Student: The target is a HicB-like antitoxin protein from Secundilactobacillus: MAQRLVYPAIFDPTVMINRVQITVPDVPGVKVMGTTNEQAAQKAAEAVGKELVKSNDELPVPSTPGELKTKPGQTVSFIVLDLDEYRK

The starting nanobody is: QVQLQESGGGLVQAGGSLRLSCAASGHTSSINFMGWFRQAPGKEREFVGAIIVVNGYTSYADSVKDRFTISRDNAKNTVYLEMNNLKPEDTAVYYCAAATYGGLLLTSPNGYNYWGQGTQVTVSS

This is the structural model for those sequences.
């Protein structure tokens, strides 16, 4: 049965005009850029999935949104993924 | 395809309560997020709250926090918006939305790819 994973993510529209950067603090190495929130979020889900399938280690425990440090202009939201979609 | 149908709207006096329902049908197993938005005449569609299907996490707009509650009945593929202590400024058409994508900014309507037709809530003073 497929298990969907949820991680909080930081959406940052302030790095570059007309772009959104997403980082996923609980999954180090994930930093993506998109032209819209929606495109960036889809890229972030893919990046998380690809990163997590590299190892047999325990999956990172998701932080609560309040544990994430943000700067002015940044917003916390969420990435949902089905990890099995990244195992080939 | 996912279809969404809202119900439960109506006229209520200030201080009153209403519960809205959003029934999802079709390819409902693909839904990752469900949200409620509202639109008053002459205004842009405004985020009310959302629920993450897999873990039940809810988030709300500050203007409705502590007065509105979102819950989900997984067996019926139905999301509810329980509205308490209603105010005239809550008057709007309330829309249910769903997203099947792997992530989104919860507060942005652009990330939701399925929408209901809306249900009117009118709060009289």
């Amino acid at each position: 049965m497929a298990q969907r994973l949820v991680y909080p993510a930081i959406f940052d529209p302030t790095v570059m005009i007309n772009r959104v950067q997403i980082t996923v603090p609980d999954v180090p190495g994930v930093k993506v850029m998109g032209t819209t929130n929606e495109q960036a979020a889809q890229k972030a889900a893919e990046a998380v999935g690809k990163e997590l399938v590299k190892s047999n280690d325990e999956l990172p425990v998701p932080s609560t949104p309040g544990e994430l440090k943000t700067k002015p202009g940044q917003t916390v939201s969420f990435i949902v993924l089905d990890l099995d979609e990244y195992r080939k | 395809q996912v279809q969404l149908q809202e119900s439960g709207g109506g006229l209520v006096q200030a201080g009153g309560s209403l519960r809205l329902s959003c029934a999802a049908s079709g390819h409902t197993s693909s839904i990752n997020f469900m949200g409620w938005f509202r639109q008053a005449p002459g205004k842009e569609r405004e985020f009310v709250g959302a629920i993450i299907v897999v873990n039940g996490y809810t988030s709300y707009a500050d203007s409705v926090k502590d007065r509105f509650t979102i819950s989900r009945d997984n067996a019926k593929n139905t999301v509810y918006l329980e509205m308490n202590n209603l105010k005239p400024e809550d008057t709007a058409v309330y829309y249910c939305a769903a997203a099947t994508y792997g992530g989104l900014l919860l507060t942005s309507p652009n990330g939701y790819n399925y929408w209901g037709q809306g249900t009117q809530v009118t709060v009289s003073s």

How does it sit?

Tutor: All structures and binding outcomes here are computed, not measured. Numbering runs sequentially along each chain. CDR1 and CDR2 cover target Arg4, Val6, Pro65, Phe78 and Val80, while CDR3 hydrogen-bonds along the strand bearing target Ser77 and reaches a helix.

Student: Binder Phe33 and Tyr57 touch target Phe78; Leu105 touches target Phe11. Does asparagine in place of Phe33, with aspartate for Tyr57 and tyrosine for Leu105, leave binding unchanged?

Tutor: No, predicted binding falls sharply. No reliable pose emerges, perhaps partly because polar groups replace hydrophobic packing.

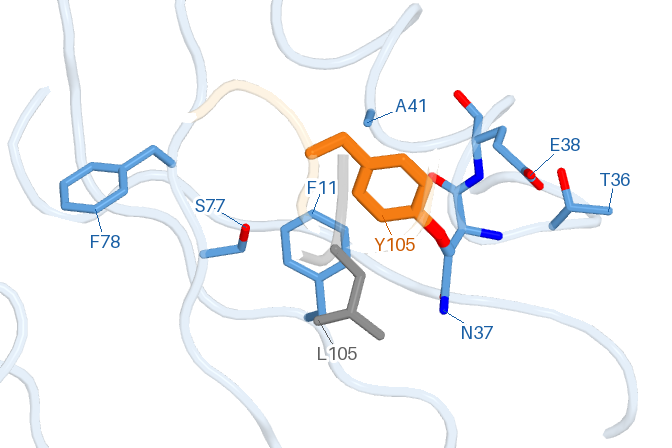
Tyrosine (orange) in place of Leu105 (gray), with target residues including Phe11 and Asn37 (blue). Only one of the repeated predictions is pictured each time, with dashes for its possible hydrogen bonds; the text counts only contacts that most of the models share.

Student: Ser108 grazes target Asn37 and Glu38. What happens with aspartate in its place?

Tutor: Predicted binding goes up, making this the current lead. A new hydrogen bond to target Asn37 apparently outweighs the like charge of target Glu38 and binder Gly111's lost bond to it.

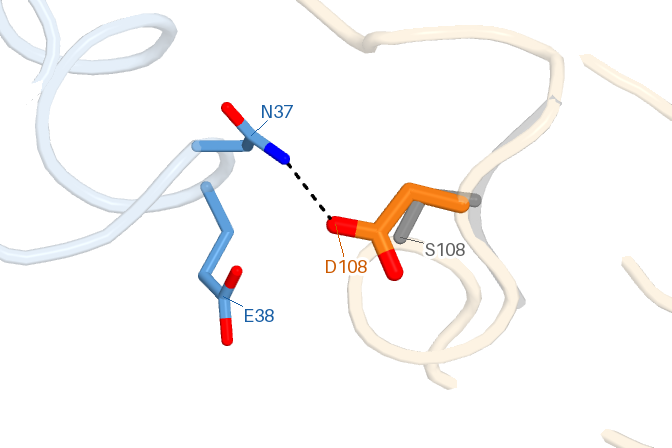
Aspartate in place of Ser108, with target Asn37 and Glu38.

Student: Ile52 and Val54 touch target Val6, Leu104's backbone bonds to the strand, and Gly111 skims target Glu38. Would methionine, tryptophan, tyrosine and valine in their respective places make binding worse or better?

Tutor: Much worse, as modelled. No dependable pose remains to show which substitution matters.

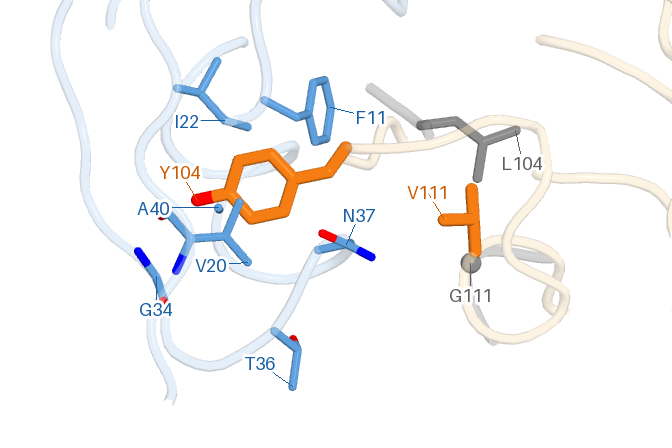
Tyrosine for Leu104 and valine for Gly111, overlaid on the lead's pose, with target Phe11 and Asn37.

Student: Ser30 brushes target Arg4, and Tyr101 touches target Gln42. Do glycine and phenylalanine in their places, with proline for Leu104 and asparagine for Asp108, both hydrogen-bonding residues, leave binding unchanged?

Tutor: No, computed binding drops steeply, and the pose is uncertain. Proline lacks a backbone NH and may disrupt strand pairing.

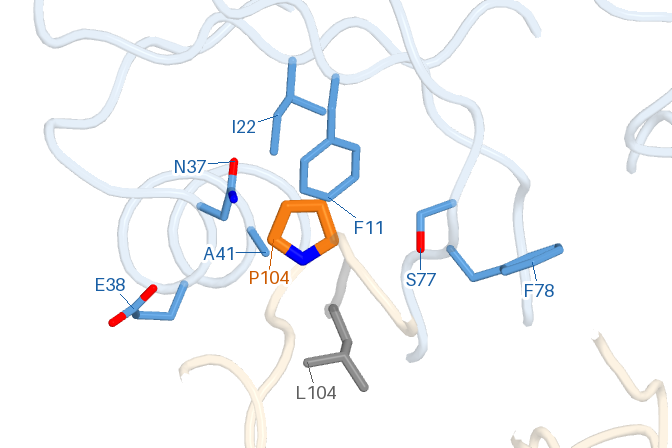
Proline in place of Leu104, overlaid on the lead's pose, with target Ser77 and Phe78.

Student: What happens with tryptophan in place of Ser30, valine for Tyr57 and threonine for Leu105, which adjoin target Arg4, Pro65 and Phe11 respectively?

Tutor: Expected binding goes far down, with no convincing pose. Shrinking two packing residues could be responsible.

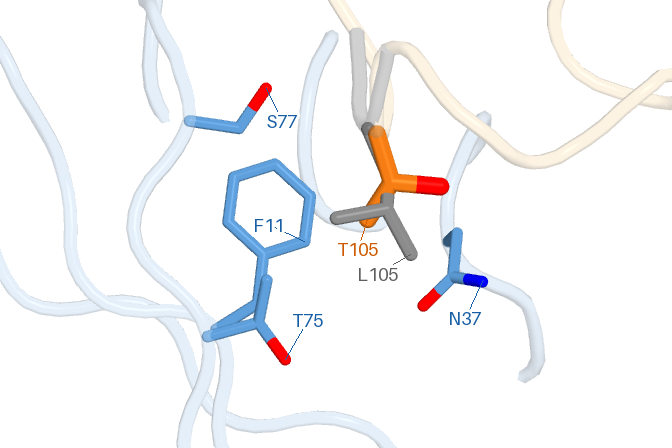
Threonine in place of Leu105, overlaid on the lead's pose, with target Phe11 and Thr75.

Student: Ser29 and Ser30 skim target Arg4; Asp108 bonds to target Asn37. Would valine, alanine and glutamate in their places be worse or better?

Tutor: Worse, by prediction. That hydrogen bond disappears, as does Tyr101's packing against target Gln42. Glutamate may be too long, though it isn't tested alone.

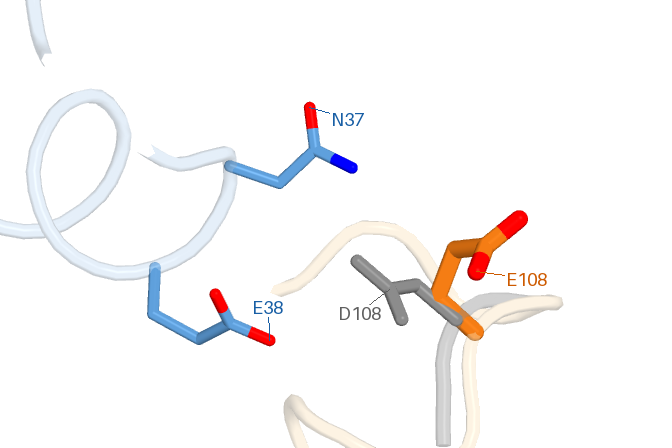
Glutamate in place of Asp108, with target Asn37 and Glu38.

Student: Gly102 pairs backbones with target Val80. Does tryptophan in its place leave binding unchanged?

Tutor: No, modelled binding plunges. No clear pose survives, suggesting the ring cannot fit beside the strand.

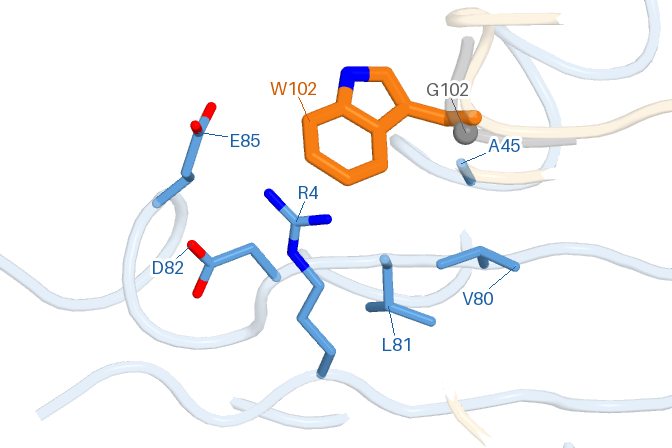
Tryptophan in place of Gly102, with target Ala45 and Val80.

Student: Ile52 and, faintly, Asn55 touch target Val6; Tyr101 and Asp108 meet the helix. What happens with phenylalanine in place of the first three and alanine for Asp108?

Tutor: Predicted binding falls greatly, leaving no trustworthy pose. Crowding and a lost hydrogen bond are both plausible.

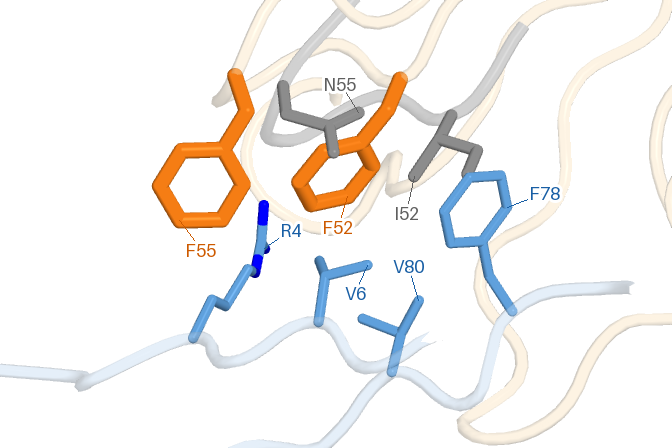
Phenylalanines in place of Ile52 and Asn55, with target Val6 and Phe78.

Student: Ile52 and Leu104 contact target Phe78; Asn110 grazes target Glu38. Would phenylalanine, glutamate and tyrosine in their places be worse or better?

Tutor: Far worse, as computed, and the pose is unresolved. This largely hydrophobic patch may resist extra bulk or charge.

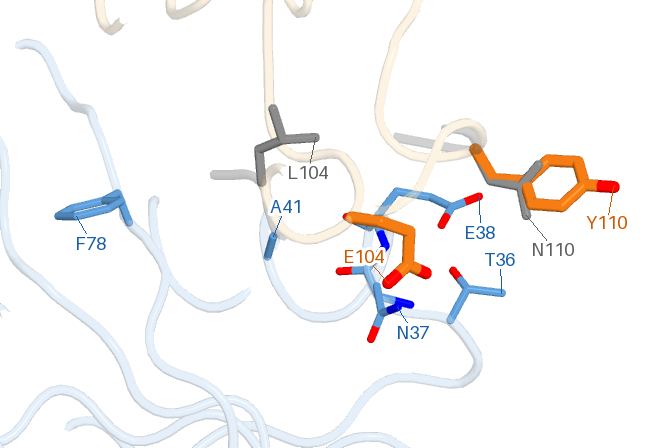
Glutamate for Leu104 and tyrosine for Asn110, overlaid on the lead's pose, with target Glu38 and Phe78.

Student: Val53 brushes target Arg4, Tyr101 meets target Gln42, Gly102 bonds to target Val80, and Thr107 lacks lasting contact. Do isoleucine, lysine, alanine and asparagine in their places leave binding unchanged?

Tutor: No, predicted binding rises, and all four join the current lead. Lys101 forms a salt bridge with target Glu38, and Ala102 keeps the backbone bond. The charge pairing may help, though it isn't isolated. Meanwhile, binder Leu104 and Leu106 each lose a strand hydrogen bond, and Phe33 its packing against target Phe78.

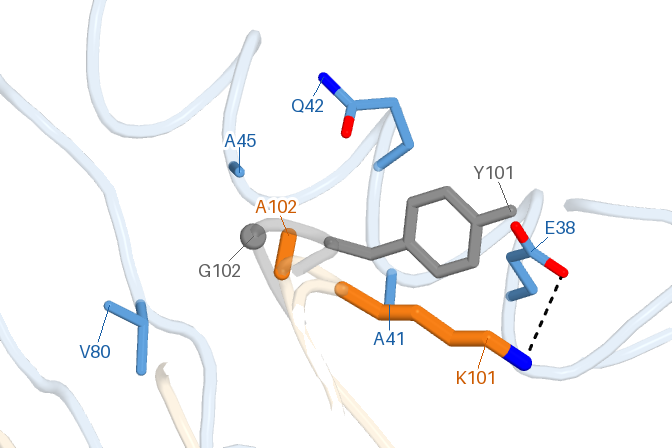
Alanine for Gly102 and lysine for Tyr101, with target Glu38 and Val80.

Student: Leu105 nestles against target Phe11, Asn37 and Thr75. What happens with only tyrosine in its place?

Tutor: Modelled binding drops sharply, without a settled pose. That niche probably cannot accommodate a large, polar-tipped ring.

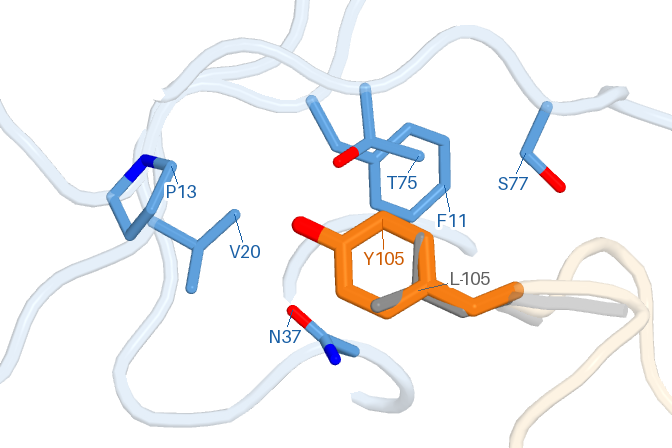
Tyrosine in place of Leu105, with target Phe11, Asn37 and Thr75.

Student: Ser29's backbone bonds to target Arg4, Tyr57 rests on target Pro65 and Phe78, and Ala99 has no regular contact. Would arginine, phenylalanine and serine in their places be worse or better?

Tutor: Much better, by prediction, so this becomes the current lead. Those contacts persist, while Lys101 loses its salt bridge and Asp108 again nears target Glu38, so contacts don't explain the gain. Shedding tyrosine's hydroxyl might suit the hydrophobic patch.

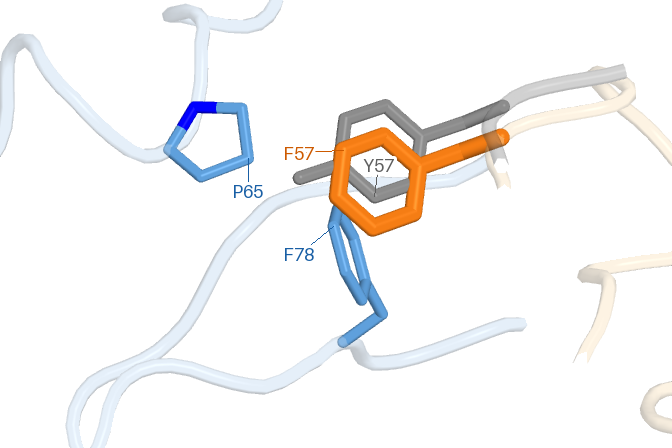
Phenylalanine in place of Tyr57, with target Pro65 and Phe78.

Student: Phe57 covers that patch, Gly103 skims helix and strand, Leu104 bonds to target Ser77, and Leu105 fills its niche. Do tyrosine, leucine, glutamine and phenylalanine in their places leave binding unchanged?

Tutor: No, computed binding falls heavily. The variant docks differently, with Gln104 and Phe105 against target Leu5, perhaps because CDR3 no longer fits its original site.

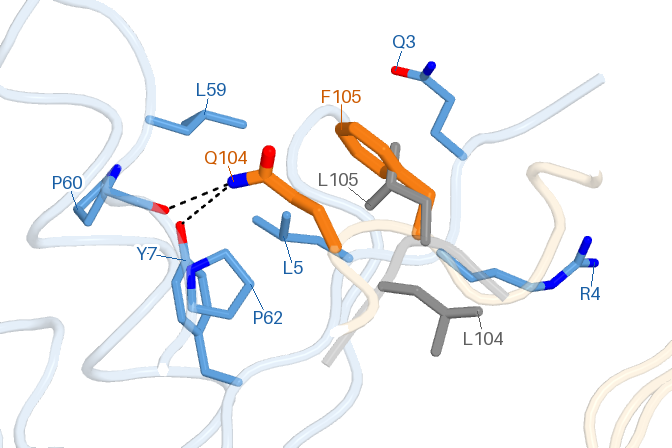
Glutamine for Leu104 and phenylalanine for Leu105, with the lead superposed, by target Gln3, Leu5 and Pro62.

Student: Gly103 lightly touches target Asn37, Glu38, Ala41 and Phe78. What happens with aspartate in its place?

Tutor: Expected binding goes far down, with no credible pose. Tight space or repulsion from target Glu38 could explain it.

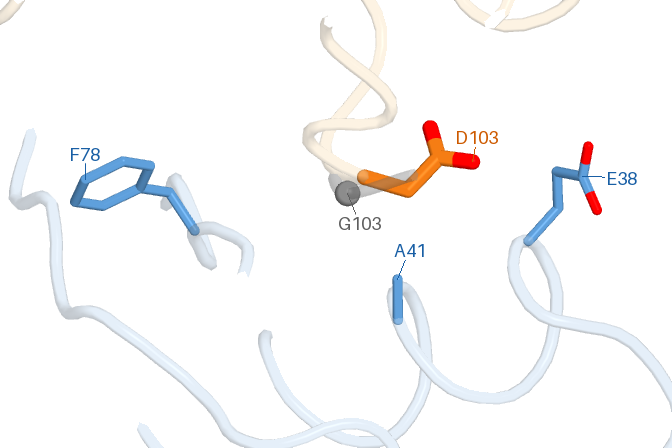
Aspartate in place of Gly103, with target Glu38, Ala41 and Phe78.

Student: Arg29, Ile31 and Asn32 hydrogen-bond to target Arg4. Would asparagine, leucine and aspartate in their places, with proline for Gly103 beside the helix, be worse or better?

Tutor: Much worse, as modelled, and the placement is unreliable. Proline may distort CDR3, though CDR1 could share the blame.

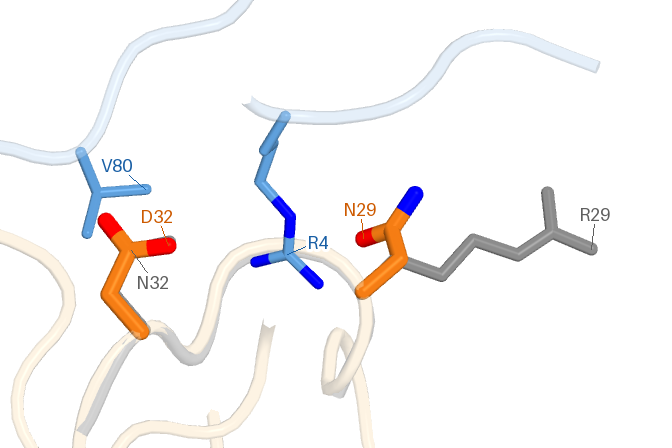
Aspartate for Asn32 and asparagine for Arg29, overlaid on the lead's pose, with target Arg4 and Val80.

Student: Does valine in place of Leu105, against target Phe11, Asn37 and Thr75, leave binding unchanged?

Tutor: No, predicted binding goes down. Valine only grazes those residues, so it seems too short.

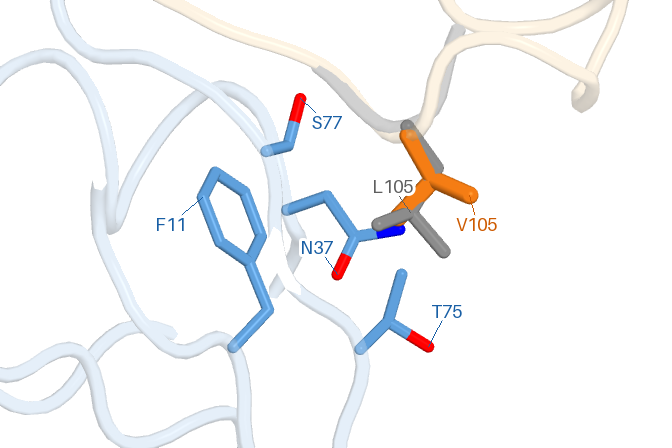
Valine in place of Leu105, with target Phe11 and Thr75.

Student: Arg29 and Val54 contact target Arg4; Phe57 and, lightly, Gly103 touch target Phe78. What happens with tyrosine, glutamine, tryptophan and methionine in their places?

Tutor: Computed binding drops greatly. Yet Met103 reaches target Phe11, Ile22, Ala41 and Ile79, and Gln54 and Trp57 add contacts too. Ile31 loses its bond to target Arg4, but contacts hardly explain so large a fall.

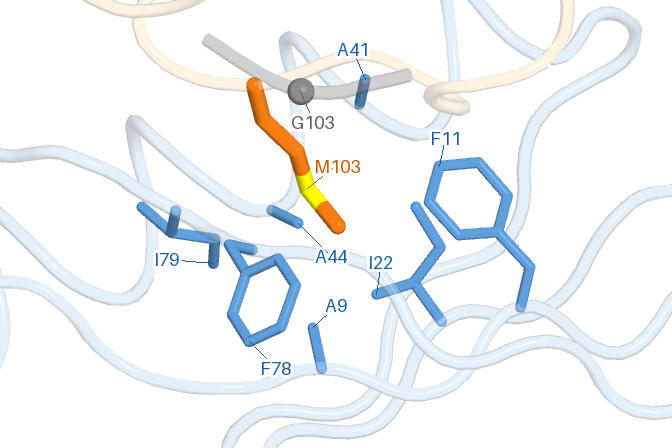
Methionine in place of Gly103, with target Phe11, Ile22 and Ile79.

Student: Which design comes out best?

Tutor: The one carrying Arg29, Ile53, Phe57, Ser99, Lys101, Ala102, Asn107 and Asp108, with a confidently modelled interface and far better predicted binding than the start: QVQLQESGGGLVQAGGSLRLSCAASGHTRSINFMGWFRQAPGKEREFVGAIIIVNGFTSYADSVKDRFTISRDNAKNTVYLEMNNLKPEDTAVYYCAASTKAGLLLNDPNGYNYWGQGTQVTVSS

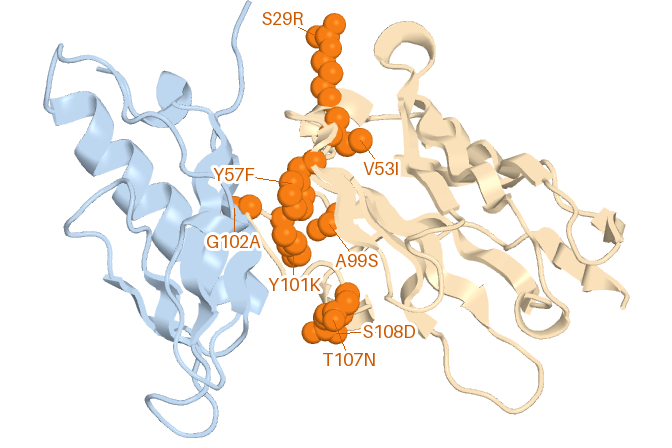
The final complex, with the target pale blue, the binder pale orange and substituted side chains as orange spheres.

Student: What does this target want from a binder?

Tutor: The predictions favor hydrophobic cover for target Val6, Pro65, Phe78 and Val80, supplied by binder Phe33, Ile52, Val54, Phe57 and Leu106. They retain CDR1 hydrogen bonds to target Arg4, and backbone bonds from binder positions 102 and 104 to the strand.

In CDR3, they favor glycine or alanine at 102, glycine at 103, leucine at 105 against target Phe11, aspartate at 108 and, less certainly, lysine at 101 near target Glu38. They disfavor bulk at 102, negative charge at 103, and aromatic or shorter side chains at 105.